Designing a nanobody against Helicobacter pylori jhp_0960

Our target is jhp_0960, a small UPF0150 family protein from Helicobacter pylori. The site we are looking at spans several strands, their neighboring loops and a stretch of helix, and offers a hydrophobic patch bordered by polar and charged side chains.

Here is the target: MLINAVIEKDENGYFAFVPFLKGCVSQGKSYEEALRNIKEAIELYLGDLEADELAFLSKKNSVIAPIEIAFA

And here is the starting nanobody: QLQLVESGGGLVQPGGSLRLSCEASGFDSYSSINYWYRQAPGKQRELVAFIYSETRTDYADSVKGRFTISRDNAKNTVYLQMNSLRPEDTAIYYCAKRVFPDGKRDDYWGKGTPVTVSS

Predicted starting complex, target first:
């Protein structure tokens, strides 16, 4: 199962979150640390789900599409 | 000693308001993720809200628009403002704090503060 996480740099390091898993968030001082920590957070989150919730997530079909827009 | 202490719970009528506080002591100035959870009798513990920064917060759908999480770093305190309370909000409310002192997750929990919403 593949789950998409977002990792964003800020003044404290890197904040990591999973858009459709509320509260599945993590942090790291480096990209690699944040990536490791969000993987653990995902594993913990999925371990707390009921079987039908997990089956629903495994059926999701999603894509990441970069969208360019102009600002005024 | 690393400690989280909740306060502000109590008995309130439906439609009322309460403000919960979670005071942290003994923590260094780590980046942290702060949570409020609740557990009603006979139910699983559920997420209520989290805060990582003033622009990084989120809420359970059942409380969105009624509850607000915030924090005061000078006081090492996280708040949960609960408005328009309903009987189904009755639970023990727990705060939690996730820190990464050596790059590895470390979680701390408070003992809980009871909230009863009843006529």
């Amino acid at each position: 199962m593949l789950i998409n996480a977002v990792i964003e740099k800020d003044e404290n390091g890197y904040f990591a979150f999973v858009p459709f898993l509320k509260g599945c968030v993590s942090q790291g001082k480096s990209y690699e640390e944040a990536l490791r920590n969000i993987k653990e957070a995902i594993e913990l989150y999925l371990g707390d789900l009921e079987a039908d919730e997990l089956a629903f997530l495994s059926k999701k079909n999603s894509v990441i599409a970069p969208i360019e827009i102009a600002f005024a | 000693q690393l400690q989280l202490v909740e306060s502000g719970g109590g008995l309130v009528q439906p439609g009322g308001s309460l403000r919960l506080s979670c005071e942290a002591s003994g923590f260094d100035s780590y980046s942290s993720i702060n949570y409020w959870y609740r557990q009603a009798p006979g139910k699983q513990r559920e997420l209520v809200a989290f805060i990582y920064s003033e622009t990084r917060t989120d809420y359970a759908d059942s409380v969105k628009g009624r509850f607000t999480i915030s924090r005061d770093n000078a006081k090492n305190t996280v708040y949960l403002q609960m408005n328009s309370l309903r009987p189904e909000d009755t639970a023990i409310y727990y705060c939690a704090k996730r820190v990464f002192p050596d790059g590895k997750r470390d979680d701390y929990w408070g003992k809980g503060t009871p909230v009863t919403v009843s006529s």

Every structure we discuss, and every effect on binding, comes from computation rather than experiment. Residues are numbered sequentially along each chain, not by an antibody scheme.

At the outset, the binder's Ile33, Tyr35, Phe50 and Tyr52 cover the target's Phe15 and its stretch from Gly23 to Gln27. CDR3, the third binding loop, reaches the helix, while the framework meets target Lys22. Each mutant is made from the best design so far, which we call the parent. Substituted residues always belong to the binder, and the partners they touch belong to the target.

1. We begin with asparagine in place of Ser31, valine in place of Phe50 and serine in place of Phe100. In the parent, Ser31 in CDR1 grazes target Asn12 and Gln27, Phe50 in CDR2 lies on Gly23 and Val25, and Phe100 in CDR3 covers Ser26, Gln27 and Asn37. The mutant is predicted to bind far worse and is dropped. It has no reliable docked arrangement, plausibly because two small side chains cannot fill the space of two rings.

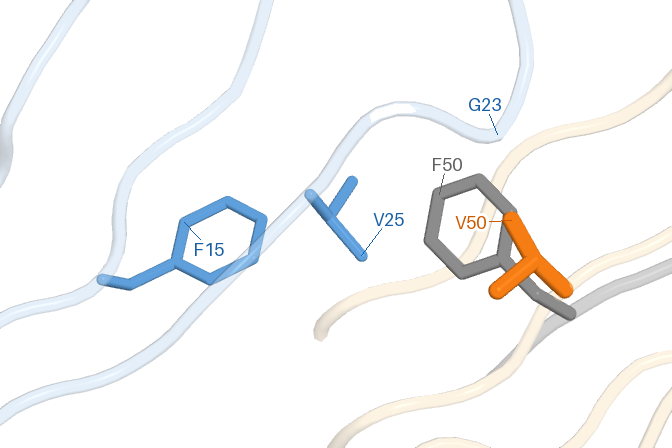
Valine in place of Phe50 near target Phe15, Gly23 and Val25, with the old side chain gray, the new one orange and the target blue. These views use one predicted model apiece and draw its polar contacts as dashes; the text counts only contacts that most of the models share.

2. Next come tryptophan in place of Tyr52, serine in place of Tyr59 and tyrosine in place of Gly103. Tyr52 hydrogen-bonds to target Asp10 and rests against Phe15 and Gln27, while Tyr59 and Gly103 make backbone hydrogen bonds to Lys22 and Asn37, respectively. This combination is expected to hurt badly, so the parent stays. No trustworthy complex emerges. Tryptophan lacks tyrosine's hydroxyl, and CDR3 may need glycine's flexibility, but we cannot separate these effects.

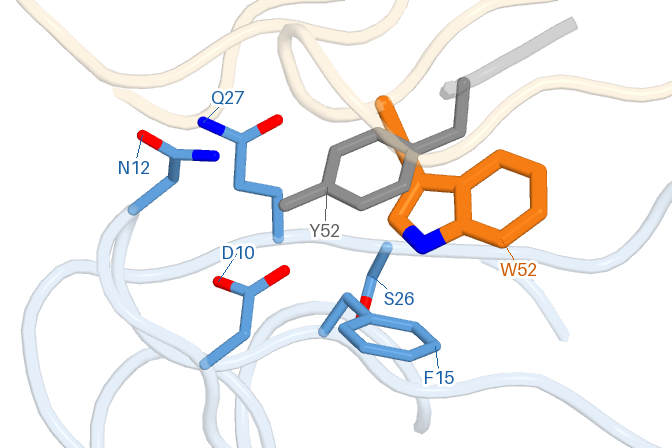
Tryptophan in place of Tyr52, with target Asp10, Phe15 and Gln27.

3. Now take methionine in place of Phe50, lysine in place of Arg56 and asparagine in place of Gly103. Phe50 covers target Gly23 and Val25, Gly103 bonds to Asn37, and Arg56 in CDR2 forms a salt bridge with Glu8 while leaning on Phe15. The set is computed to be strongly unfavorable and is discarded. Its placement is uncertain, but conserving hydrophobicity and charge seems insufficient, so shape or flexibility may matter too.

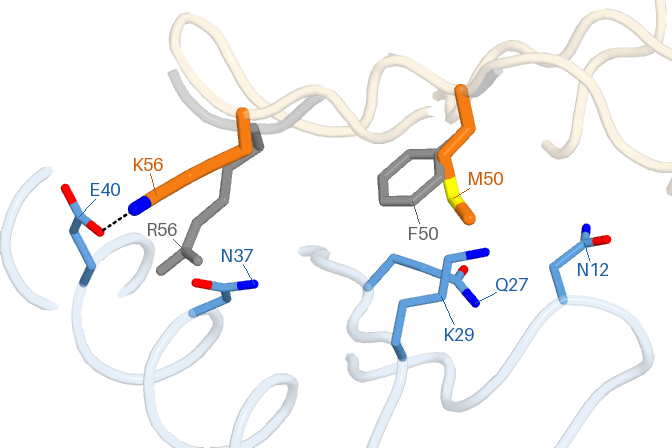
Methionine in place of Phe50 and lysine in place of Arg56, with the parent overlaid on the new pose and target Asn12, Gln27 and Asn37 drawn.

4. This mutant has asparagine in place of Ser31, histidine in place of Arg56 and tyrosine in place of Phe100. Ser31 skims target Asn12 and Gln27, Arg56 engages Glu8 and Phe15, and Phe100 sits on Ser26, Gln27 and Asn37. It is predicted to bind better and becomes the parent. Asn31 settles against Asn12, His56 hydrogen-bonds to Glu8 while still touching Phe15, and Tyr100 keeps the old ring's partners. Binder Ile33 also reaches Phe15. The gain may reflect closer packing with the existing partners preserved, though no single substitution can claim it.

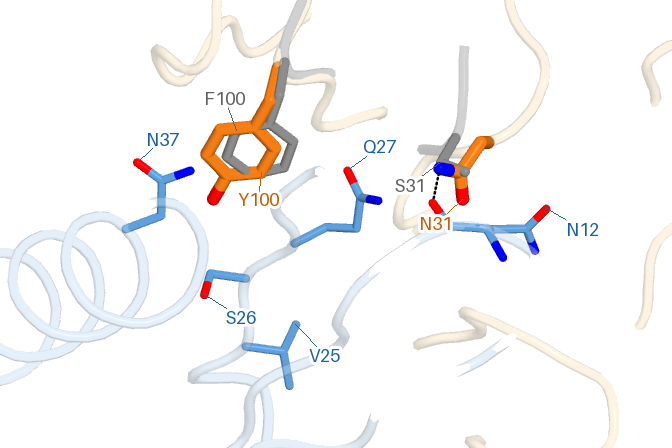
Tyrosine in place of Phe100 and asparagine in place of Ser31, with target Asn12, Ser26, Gln27 and Asn37.

5. Consider glycine in place of Tyr35, leucine in place of Tyr100 and valine in place of Arg105. Tyr35 hydrogen-bonds to the backbone of target Gly23, Tyr100 spans strand and helix, and Arg105 lies along Leu44 and pairs with Glu40. These substitutions are predicted to destabilize the complex greatly, and we keep the parent. There are no dependable new contacts to inspect, but removing two rings and a salt bridge probably strips away too much interface.

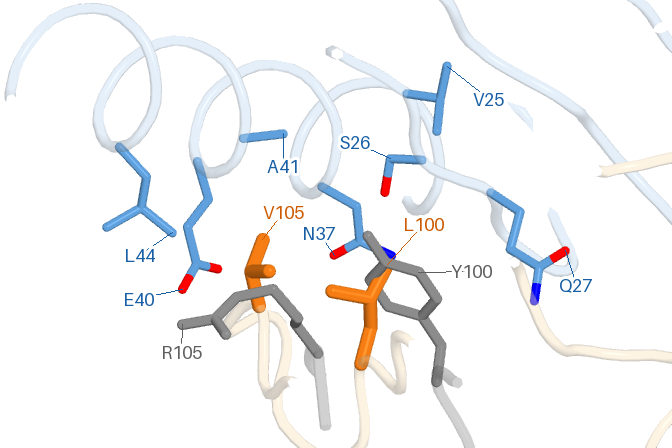
Valine in place of Arg105 and leucine in place of Tyr100, with target Gln27, Asn37, Glu40 and Leu44.

6. What about isoleucine in place of Tyr52, phenylalanine in place of His56 and glutamine in place of Tyr100? Tyr52 and His56 hydrogen-bond to target Asp10 and Glu8, and Tyr100 covers Ser26, Gln27 and Asn37. Predicted binding is much worse, so the parent stands. The mutant cannot be placed convincingly. One possible cost is that neither new CDR2 side chain can donate a hydrogen bond to those acids.

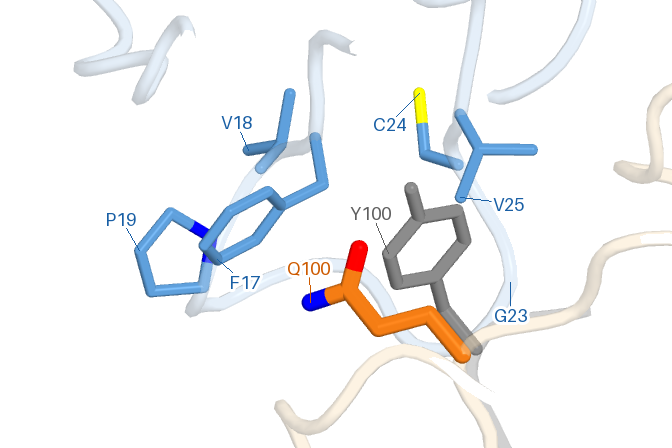
Glutamine in place of Tyr100, with the parent overlaid on the new pose and target Phe17, Gly23 and Val25 drawn.

7. We turn to aspartate in place of both Tyr30 and Asn31, with valine in place of Arg98. Tyr30 has no lasting partner, Asn31 touches target Asn12, and Arg98 in CDR3 brushes Val25 and Ala41. Predicted binding is essentially unchanged, and the parent is retained. Asp31 forms a salt bridge with Lys29, and binder residues 31 and 32 make backbone hydrogen bonds to Gln27. Binder Gln44 bonds to target Glu50, and Gly103 switches from Asn37 to Arg36. However, Ile33 leaves Phe15 and Tyr100 leaves Ser26, so lost packing may offset the polar gains.

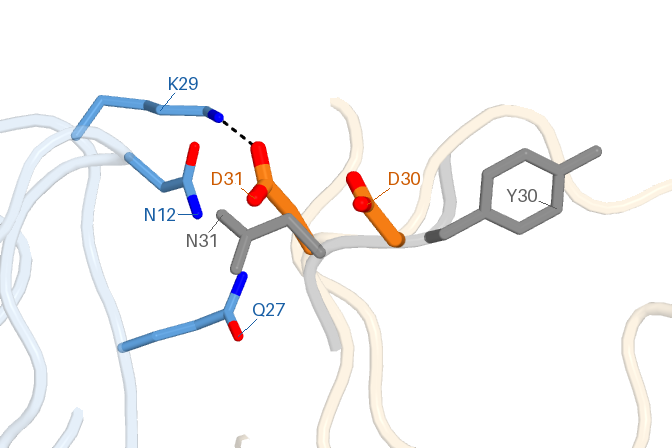
Aspartate in place of Asn31 and Tyr30, with target Asn12, Gln27 and Lys29.

8. Here we have threonine in place of Asp28 in CDR1, plus isoleucine in place of Val99 and tyrosine in place of Asp106 in CDR3. None of the old residues touches the target consistently. The substitutions are expected to help, and all are carried forward. The new residues make no steady contact either, so contacts do not explain the gain. Shedding two negative charges might suit a site rich in acidic residues.

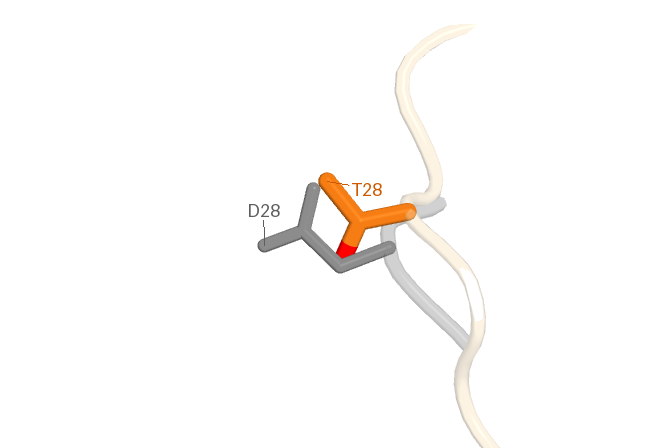
Threonine in place of Asp28, with no target residue near enough to draw.

9. The next mutant carries histidine in place of Ile33, tyrosine in place of Phe50 and methionine in place of His56. Ile33 nestles against target Phe15, Val25 and Ser26, Phe50 meets Gly23 and Val25, and His56 contacts Glu8 and Phe15. The result is computed to be highly unfavorable, leaving the parent in place. Without a credible pose, we can only suspect that polar groups suit the hydrophobic patch poorly, or that the bond to Glu8 is missed.

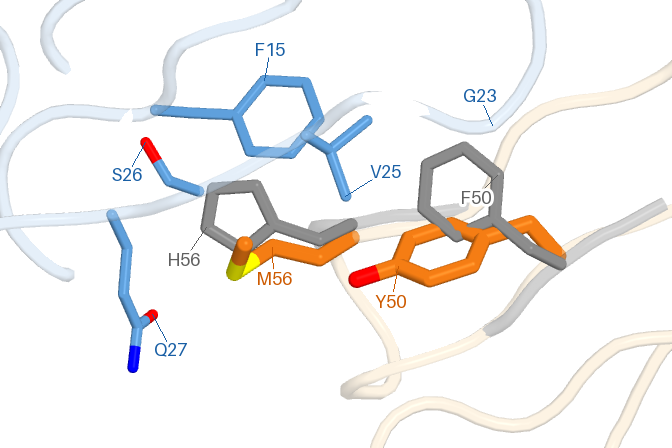
Methionine in place of His56 and tyrosine in place of Phe50, with the parent overlaid on the new pose and target Phe15, Gly23 and Val25 drawn.

10. Now we see alanine in place of Glu54, arginine in place of His56 and valine in place of Arg98. Glu54 in CDR2 has no regular partner, His56 bonds to target Glu8 beside Phe15, and Arg98 in this parent hydrogen-bonds to the backbone of Val25. The set is computed to be about neutral and is not kept. Arg56 restores the Glu8 salt bridge and lies against Phe15 and Phe17. Binder Asn31 and Gln44 gain packing, but Arg105 loses its salt bridge to Glu40, and Gly103 trades Asn37 for Arg36. These shifts may roughly cancel.

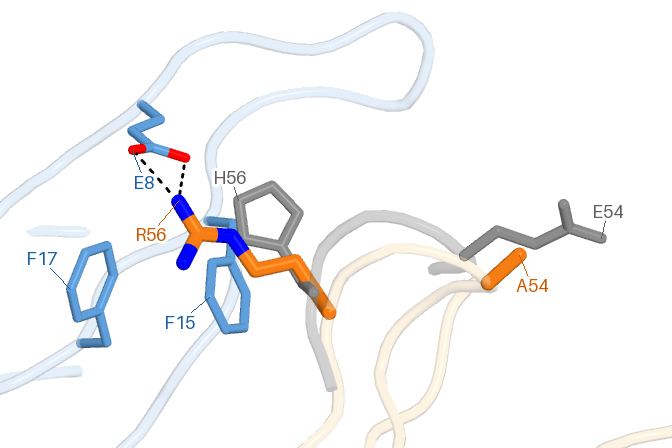
Arginine in place of His56 and alanine in place of Glu54, with target Glu8, Phe15 and Phe17.

11. Take phenylalanine in place of Ser29, threonine in place of Tyr30 and alanine in place of Glu54. All three old residues lack persistent target contacts. The combination is predicted to stabilize the complex and gives us a new parent. Thr30 only brushes target Asn12, Phe29 and Ala54 find no steady partner, and binder Arg98 loses its bond to Val25. Those contacts leave the improvement unexplained, though loop shape or reduced negative charge could contribute.

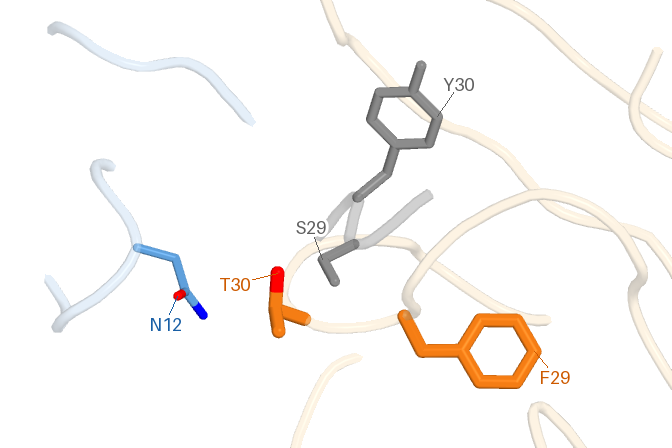
Threonine in place of Tyr30 and phenylalanine in place of Ser29, with the parent overlaid on the new pose and target Asn12 drawn.

12. Next is asparagine in place of Ile33, phenylalanine in place of Arg98 and glutamate in place of Tyr100. Ile33 sits on the target's hydrophobic patch, Arg98 lightly meets Val25, Ala41 and Leu44, and Tyr100 covers Ser26, Gln27 and Asn37. These changes are expected to hurt severely and are set aside. No clear binding mode appears, perhaps because polar side chains replace two well-packed ones, and one brings negative charge to an acidic site.

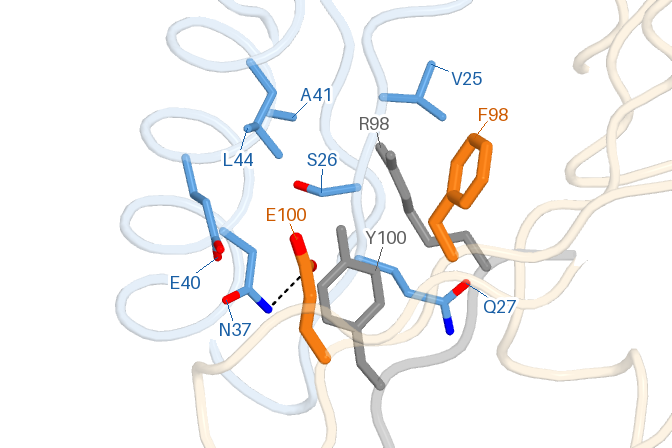
Glutamate in place of Tyr100 and phenylalanine in place of Arg98, with target Val25, Gln27, Asn37 and Leu44.

13. This time it is glutamate in place of Ala54, valine in place of Arg98 and leucine in place of Ile99. Of the old residues, only Arg98 grazes the target, at Val25, Ala41 and Leu44. The mutant is predicted to bind about as well as the parent, which stays. The new side chains have no steady partners. Binder Asn31 gains a hydrogen bond to Asn12, while Ile33 loses packing on Phe15, Tyr52 loses packing on Asp10, and Arg105 loses its salt bridge. All three mutants with Val98 come out level, suggesting that this arginine is dispensable.

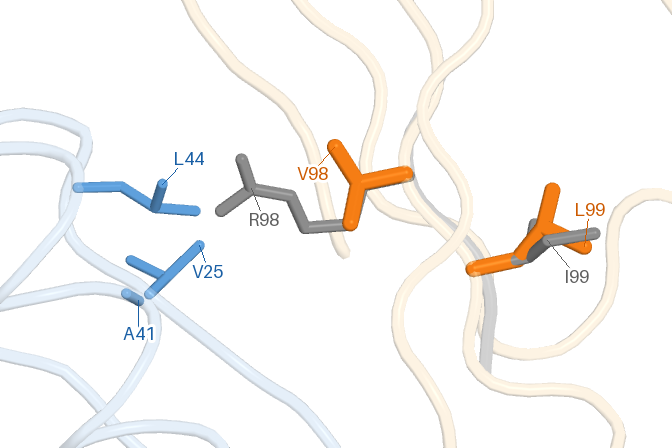
Valine in place of Arg98 and leucine in place of Ile99, with target Val25, Ala41 and Leu44.

14. Consider leucine in place of Phe50, valine in place of Tyr52 and arginine in place of Gly103. Phe50 contacts target Gly23 and Val25, Tyr52 engages Asp10, Phe15 and Gln27, and Gly103 bonds to Asn37. A large destabilization of the complex is predicted, so nothing is carried forward. The pose is doubtful, but smaller aliphatic groups probably cover the strands less well, and arginine may disturb CDR3.

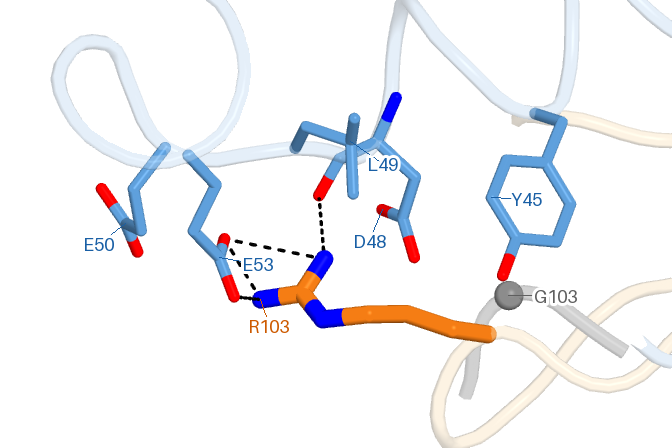
Arginine in place of Gly103, with the parent overlaid on the new pose and target Tyr45, Asp48 and Glu50 drawn.

15. Here are tyrosine in place of Ile33, histidine in place of Tyr100 and glutamine in place of Gly103. Ile33 fits against target Phe15, Val25 and Ser26, while Tyr100 and Gly103 both meet Asn37. This mutant is predicted to bind far worse, and the parent remains. Its position on the target is unresolved. Crowding at 33, a smaller ring at 100 and the loss of glycine could each play a part.

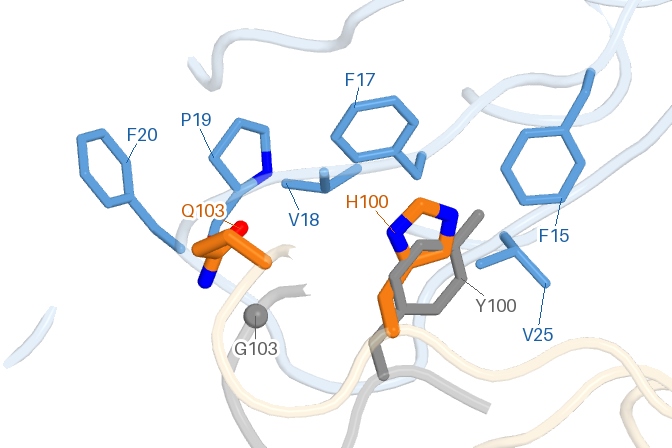
Histidine in place of Tyr100 and glutamine in place of Gly103, with the parent overlaid on the new pose and target Phe15, Phe17 and Val25 drawn.

The best design overall is mutant 11, which inherits the substitutions of mutants 4 and 8. It is predicted to bind far better than the start, with moderate confidence in the modelled interface.

Its sequence is: QLQLVESGGGLVQPGGSLRLSCEASGFTFTNSINYWYRQAPGKQRELVAFIYSATHTDYADSVKGRFTISRDNAKNTVYLQMNSLRPEDTAIYYCAKRIYPDGKRYDYWGKGTPVTVSS

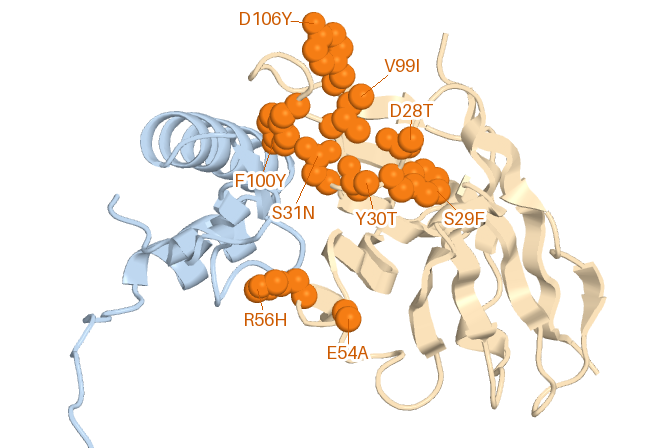
The whole final complex, with the target pale blue, the binder pale orange and side chains that differ from the start as orange spheres.

So what does this target want? The predictions favor hydrophobic Ile33 and Phe50 over target Val25, tyrosines at 35 and 52 bonding to Gly23 and Asp10, and histidine or arginine at 56 facing Glu8. Toward the helix, they favor tyrosine or phenylalanine at 100, glycine at 103 and Arg105 beside target Glu40 and Leu44. At the edges, binder Asn31 meets target Asn12, and binder Leu47, Tyr59 and Asp61 surround target Lys22.

The predictions argue against replacing Phe50 or Tyr52, or giving up the six-membered ring at 100. Every large loss includes one of those moves, though always alongside other substitutions. They favor conservative changes where the binder touches the target, and freer variation, perhaps with less negative charge, in the surrounding loop positions.